The starting design is a 118-residue nanobody that sits against the strands and adjoining loops of elongation factor 1-beta from the Asgard group. Nothing here is measured: the structures and the effects on binding all come from a predictive model.

Target sequence: MGDKRLMAIMKVLPEGTEVDLDKLQENIIKSLPDKFEVIKETFKREYVAFGLEALQFRVFCPDYEGITDELEDLLNKIPNVQRSEMLMMSVTKL

Starting nanobody: QVQLQESGGGLVQAGGSLRLSCAASGSGFRIIAMGWYRQAPGKEREFVAAISSGGKTHYADSVKGRFTISRDNAKNTVYLQMNSLKPEDTAVYYCAVLPSRSLDYVYWGQGTQVTVSS

Computed backbone of the complex, before any changes:
Amino acid sequence: MGDKRLMAIMKVLPEGTEVDLDKLQENIIKSLPDKFEVIKETFKREYVAFGLEALQFRVFCPDYEGITDELEDLLNKIPNVQRSEMLMMSVTKL
Amino acid sequence: QVQLQESGGGLVQAGGSLRLSCAASGSGFRIIAMGWYRQAPGKEREFVAAISSGGKTHYADSVKGRFTISRDNAKNTVYLQMNSLKPEDTAVYYCAVLPSRSLDYVYWGQGTQVTVSS
Repeated sequence: MGDKRLMAIMKVLPEGTEVDLDKLQENIIKSLPDKFEVIKETFKREYVAFGLEALQFRVFCPDYEGITDELEDLLNKIPNVQRSEMLMMSVTKL
Repeated sequence: QVQLQESGGGLVQAGGSLRLSCAASGSGFRIIAMGWYRQAPGKEREFVAAISSGGKTHYADSVKGRFTISRDNAKNTVYLQMNSLKPEDTAVYYCAVLPSRSLDYVYWGQGTQVTVSS
């Protein structure tokens, strides 16, 4: 029995150009349940469109069915998030 | 796949108005953000206006107060109401959308010509 986790790459689009991305980053880290371990040093900003930059980051997740939808739903509920999307996921061993 | 169809361009006198429309169609997508860019001859494409999935709007300084963006989510259609048009607004106007499943990609329309005569 392993202690395997998934590592996901998440992209989070803010609601508008006025959104403070530093505060949004802090809210993402604070708002996710403890079973999700955000890797703080992996945050980066990427231009998308319409003057908006998205936050991209890596997060360790438990390995069970429905975890992708759960993570996206949690991120979508954070204030000032327009949409989140999982770009990639891989299995990792602790 | 997303297909975009712009309409509403044309020739208008300075001070006049035009309303652009862009309908997005296709399957397997939800439109997140929608907007407009424009490109005048010899210039780089520039941002005009955008509207988020929640209805929050953003405008370039050069059009603020004169242009109004809106969307009809049931029709996947974005509109640009252009009032108090100036010769400097002459450009090809491009609809742009950001669908679900592709936050990395903007889909572009074919463009519609707006010409403002003095």

Residues are numbered sequentially along each chain, not by an antibody scheme. The target's Phe50 lies among the binder's Ala33, Tyr37, Phe47, Ala50 and Ala96. CDR1 rests on the target's Gln82 and Arg83, CDR2 meets its Glu15 and Glu18, and CDR3 covers its Lys11, Leu13, Val48, Ala49 and Glu85. Each step modifies the baseline, the best design so far, and is compared with it.

The first step, S53F with G54F and A96P, is expected to weaken binding severely, and the variant has no reliable pose. In the baseline, the backbones of CDR2 Ser53 and Gly54 hydrogen bond to the target's Gln82 and Glu15, while CDR3 Ala96 touches its Phe50. Two rings may crowd the turn, or proline may distort the base of CDR3.

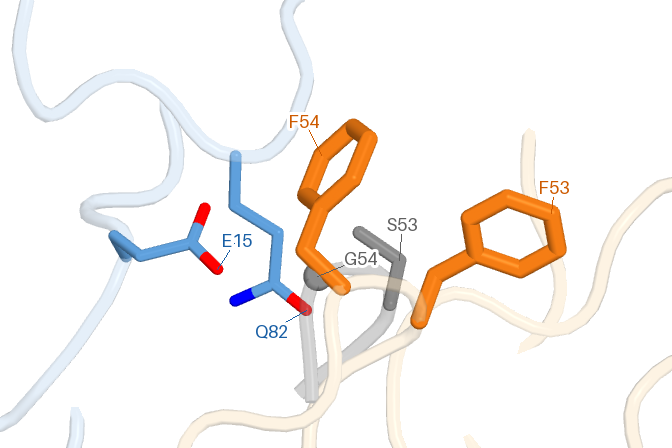
G54F and S53F laid onto the earlier pose near target Glu15 and Gln82, with old side chains gray, new ones orange and target residues blue. In every panel, a dashed line is a polar contact in that particular model; the text follows the consensus of the predictions, so the two can differ.

In terms of predicted binding, S53F with G54E and V106L falls far behind the baseline, with no dependable placement. Glu54 would bring negative charge to a position that bonds to the target's Glu15, and Phe53 again adds bulk beside its Gln82. CDR3 Val106, which contacts the target's Ala49, grows by only one carbon. The three effects cannot be separated.

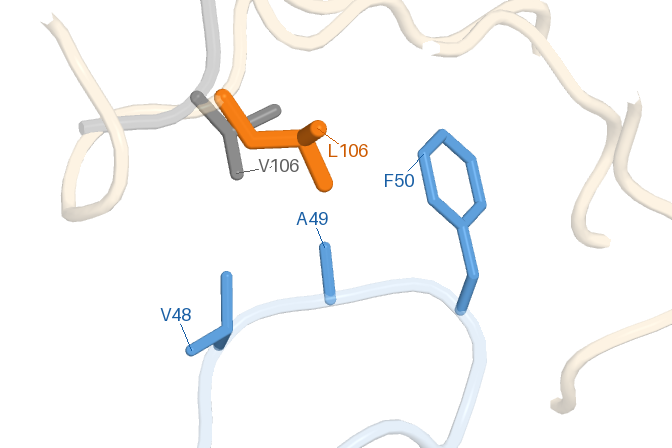
V106L with target Val48, Ala49 and Phe50.

Swapped into the baseline, H58N boosts predicted binding. His58 in CDR2 only grazes the target's Thr17, whereas Asn58 packs against it and hydrogen bonds to the backbone of the target's Phe50. The smaller amide seems better placed to satisfy that backbone group. H58N is carried forward.

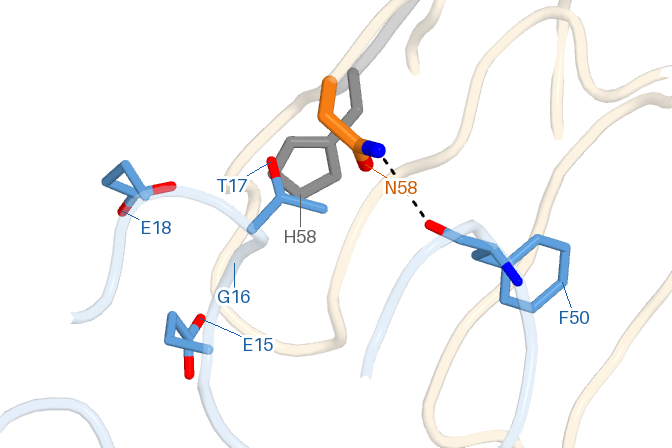
H58N with target Thr17 and Phe50.

L98E with S102L is expected to weaken binding greatly, and the model cannot settle on a complex. Both lie in CDR3, where Leu98 rests on the target's Val48 and Ser102 just brushes its Glu85. Putting a carboxylate into a nonpolar contact is a plausible cause, though Leu102 may contribute.

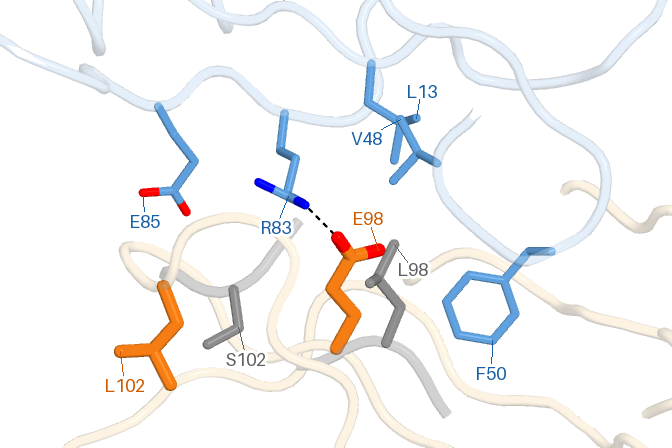
L98E and S102L with target Val48, Phe50 and Glu85.

For modelled binding, A33F with M34F and G54Y is a major setback that leaves the pose uncertain. In CDR1, Ala33 lies against the target's Phe50 and Met34 hardly reaches it. A ring at 33 could fill the space Phe50 needs, while Tyr54 removes the flexible glycine that bonds to the target's Glu15.

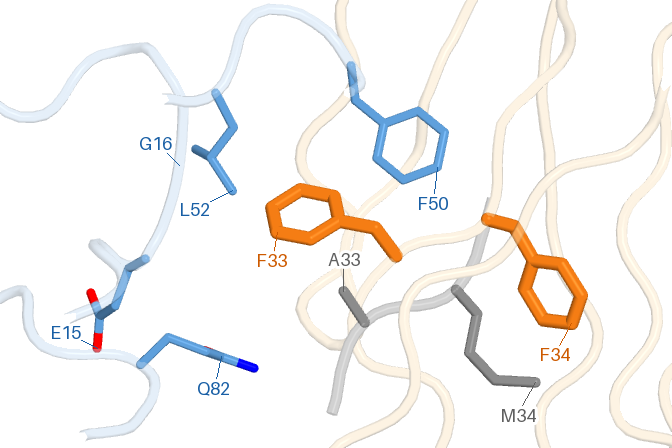
A33F and M34F with target Phe50 and Leu52.

Introduced alone, L98I does not appreciably alter predicted binding. Ile98 keeps leucine's contact with the target's Val48 and adds its Ala49 and Phe50, and binder Leu103 picks up the target's Ser84. The extra contacts bring no evident gain, so the two similarly sized aliphatic residues appear interchangeable here. The baseline keeps Leu98.

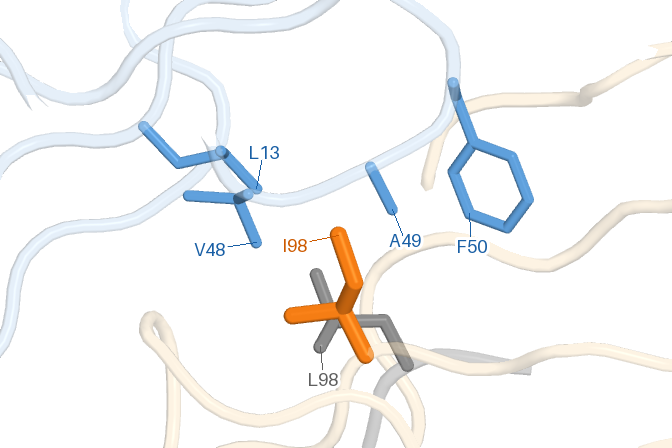
L98I with target Val48, Ala49 and Phe50.

K56R is expected to leave binding about as it is. Like lysine, Arg56 in CDR2 packs against the target's Glu15 and Glu18 and forms a salt bridge with Glu18. It adds a hydrogen bond to the target's Asn80, but the positive charge common to both residues may be what matters most. Lys56 stays.

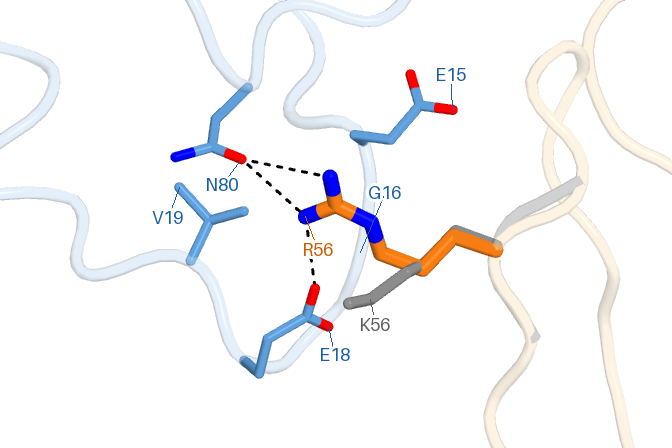
K56R with target Glu15, Glu18 and Asn80.

In terms of predicted binding, R101D is a large loss, and no trustworthy pose remains. In the baseline, CDR3 Arg101 forms a salt bridge with the target's Glu72 while lying near its like-charged Arg83. Aspartate might suit Arg83, but it gives up the bridge and could repel Glu72, which apparently costs more.

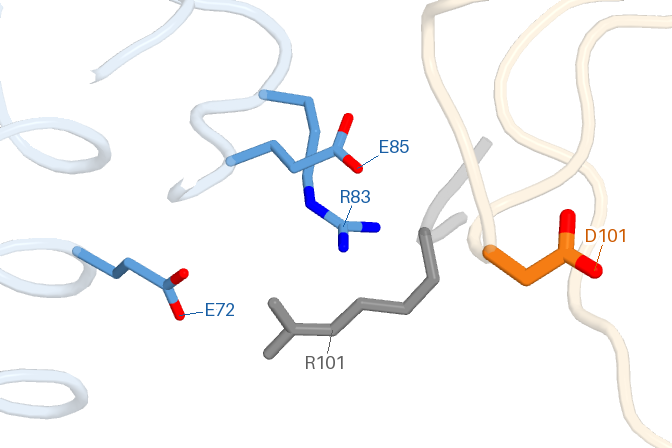
R101D with target Glu72, Arg83 and Glu85.

Made together, R30S, A33T and S52D sharply impair predicted binding, leaving the nanobody without a clear placement. Ser30 would remove a like-charge pairing between CDR1 and the target's Arg83. However, Thr33 puts a branched, polar group against the target's Phe50, and Asp52 replaces a CDR2 serine that hydrogen bonds to the target's Glu15 with a second acid. Either could outweigh that relief.

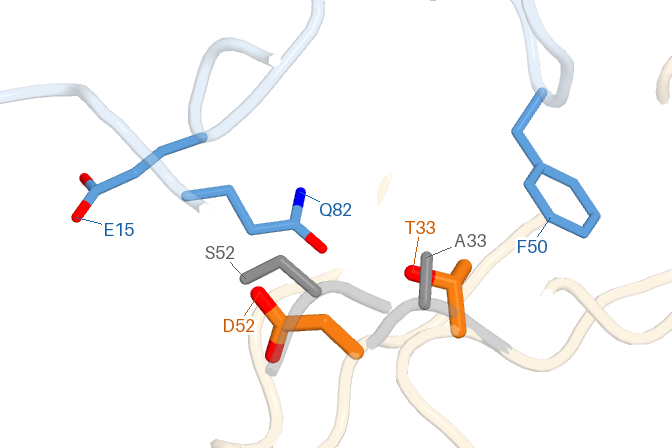
A33T and S52D with target Glu15, Phe50 and Gln82.

S52Y with D104S is expected to improve binding. Tyr52 gives up serine's contacts with the target's Glu15 and Gln82, instead packing on its Gly16 and Leu52 and hydrogen bonding to its Phe50 backbone. In CDR3, Asp104 is by now only in slight contact with the target's Lys11, whereas Ser104 hydrogen bonds to it. Binder Ser53 also gains packing and a hydrogen bond with the target's Gln82, and binder Lys56 gains a salt bridge with its Glu15. The benefit may come from either substitution or from this wider settling, and both are carried forward.

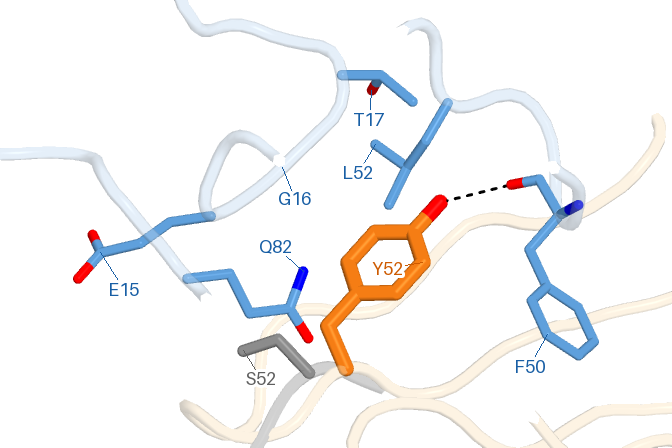
S52Y with target Gly16, Phe50 and Leu52.

For predicted binding, Y52R is a long way behind the new baseline, with no convincing pose. Although the target's Glu15 is nearby, Tyr52 works by covering the target's Gly16 and Leu52 and bonding to its backbone. A flexible, charged arginine is probably a poor fit for that partly nonpolar spot.

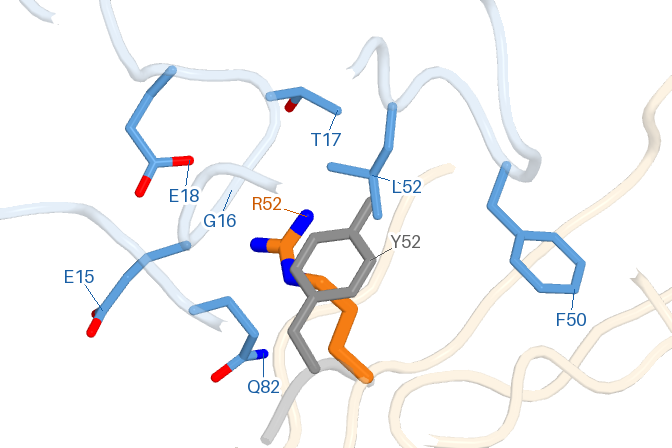
Y52R with target Glu15, Gly16, Phe50 and Leu52.

Swapped into CDR3, L98F, S102T and S104R badly impair modelled binding, and the complex is no longer well defined. Phe98 may be too large for leucine's place on the target's Val48, and Arg104 replaces a hydrogen bond to the target's Lys11 with a like charge. Thr102 is a milder change at a marginal contact with the target's Glu85, but none is tested separately.

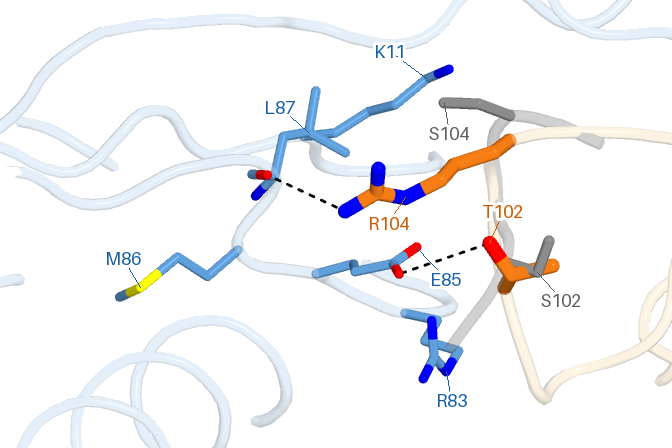
S104R and S102T with target Lys11, Arg83 and Glu85.

I32V with Y52R is expected to weaken binding drastically, again without a reliable pose. Val32 shortens the CDR1 side chain lying on the target's Gln82 and Arg83. Since Y52R alone has a similar effect, this step says little about valine except that it offers no rescue.

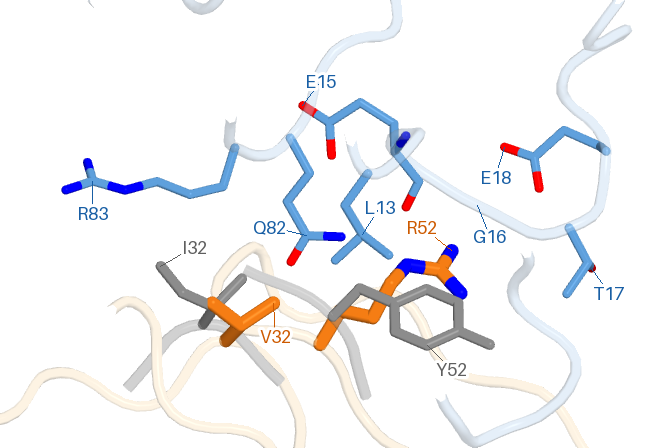
Y52R and I32V with target Glu15, Gly16, Gln82 and Arg83.

In terms of predicted binding, K56R with L98I and V106L is an improvement over the baseline. Arg56 keeps the salt bridges to the target's Glu15 and Glu18, and adds packing on Glu15 and a hydrogen bond to its Asn80. Ile98 contacts the target's Phe50 where leucine contacted Val48. Leu106 rests on the target's Ala49 and Phe50, whereas valine only skimmed Val48 and Ala49. K56R and L98I are each neutral on an earlier baseline, so the gain may come from Leu106 or from the combination. The result also suggests that the CDR2 changes were the trouble in the earlier V106L variant. All three are carried forward.

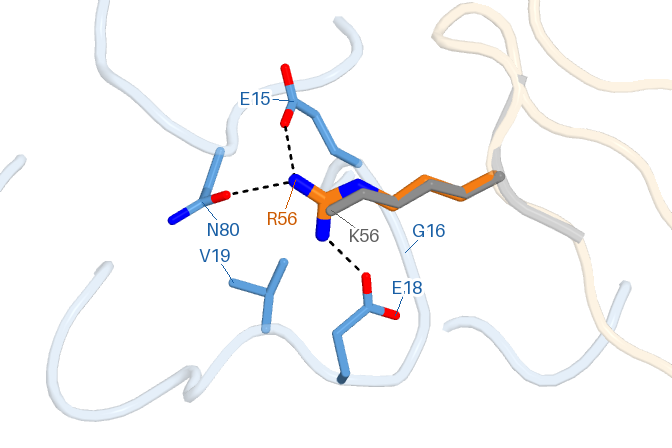
K56R with target Glu15, Glu18 and Asn80.

Added to this baseline, I32F, A96Q and L106F heavily impair predicted binding, and no pose is well supported. Binder Ile32 sits on the target's Gln82 and Arg83, while binder Ala96 and Leu106 both touch its Phe50. Every replacement is larger, so crowding is a likely explanation, and Gln96 also brings a polar group to the ring.

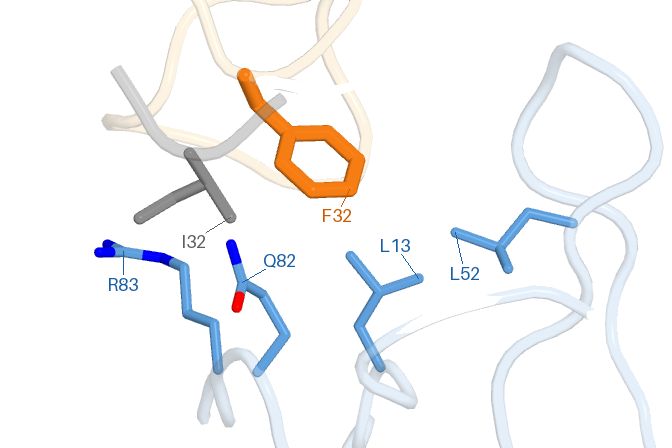
I32F with target Gln82 and Arg83.

L103N is expected to weaken binding severely, with the placement becoming uncertain. CDR3 Leu103 lies across the target's Leu13, Arg83, Ser84 and Glu85, and its backbone hydrogen bonds to Glu85. Asparagine could in principle keep the backbone bond, so the loss points to the nonpolar side chain as an anchor.

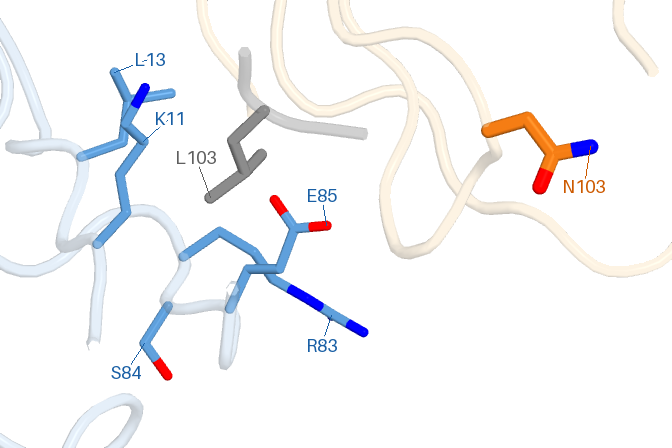
L103N laid onto the earlier pose, with target Leu13, Arg83, Ser84 and Glu85.

For modelled binding, I32F with L103M and S104F is far worse than the baseline and yields no dependable complex. Met103 remains nonpolar but lacks leucine's branched shape, Phe104 cannot make serine's hydrogen bond to the target's Lys11, and Phe32 again enlarges the contact with its Gln82 and Arg83. Any of these could be responsible.

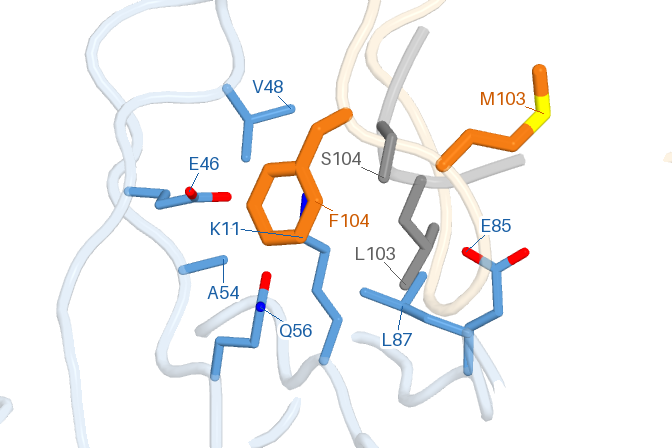
L103M and S104F laid onto the earlier pose, with target Lys11, Val48 and Glu85.

Swapped into the baseline, R56Y with S100D impairs predicted binding. In CDR3, Asp100 packs on the target's Arg83 and forms a salt bridge with it, where serine made little contact. Tyr56, however, keeps only the packing on the target's Glu15, losing the bridges to Glu15 and Glu18 and the bond to Asn80. Those losses probably outweigh the new pairing, and neither substitution is kept.

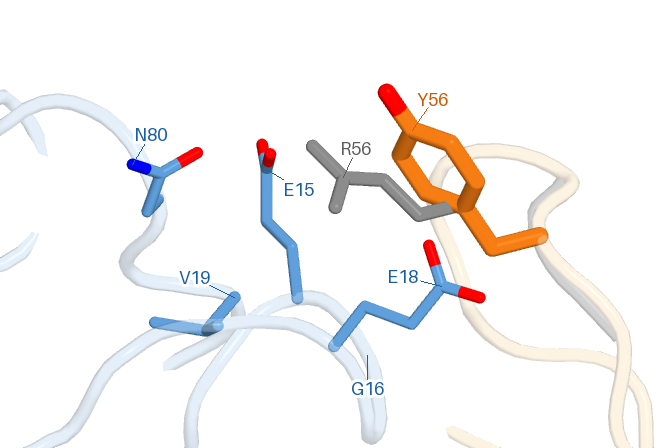
R56Y with target Glu15, Glu18 and Asn80.

The best design overall carries S52Y, K56R, H58N, L98I, D104S and V106L. It is predicted to bind far better than the starting nanobody, with a confidently modelled interface.

Final sequence: QVQLQESGGGLVQAGGSLRLSCAASGSGFRIIAMGWYRQAPGKEREFVAAIYSGGRTNYADSVKGRFTISRDNAKNTVYLQMNSLKPEDTAVYYCAVIPSRSLSYLYWGQGTQVTVSS

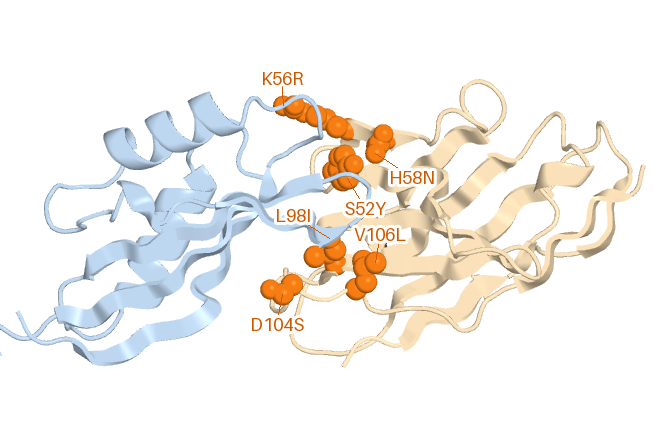
The whole final complex, with the target pale blue, the binder pale orange and side chains that differ from the start as orange spheres.

The predictions favor a close, largely nonpolar pocket for the target's Phe50: alanines at binder positions 33, 50 and 96, aromatic Tyr37 and Phe47, and medium aliphatic residues at 98 and 106. The backbone of Phe50 takes hydrogen bonds from binder Tyr37, Tyr52 and Asn58. Beyond this pocket, the favored binder has Leu103 on the target's Leu13 and the Arg83 to Glu85 stretch, Ile32 on its Gln82 and Arg83, a positive residue at 56 facing its Glu15 and Glu18, and a small hydroxyl side chain at 104 for its Lys11.

The clearest things to avoid, each predicted to be costly alone, are arginine at binder position 52, aspartate in place of Arg101 and asparagine in place of Leu103. Evidence from combined substitutions is less certain, but argues against replacing Ser53 and Gly54 with larger residues, adding rings at 32 or 104, and bringing further aromatic bulk or polar groups into the pocket around the target's Phe50.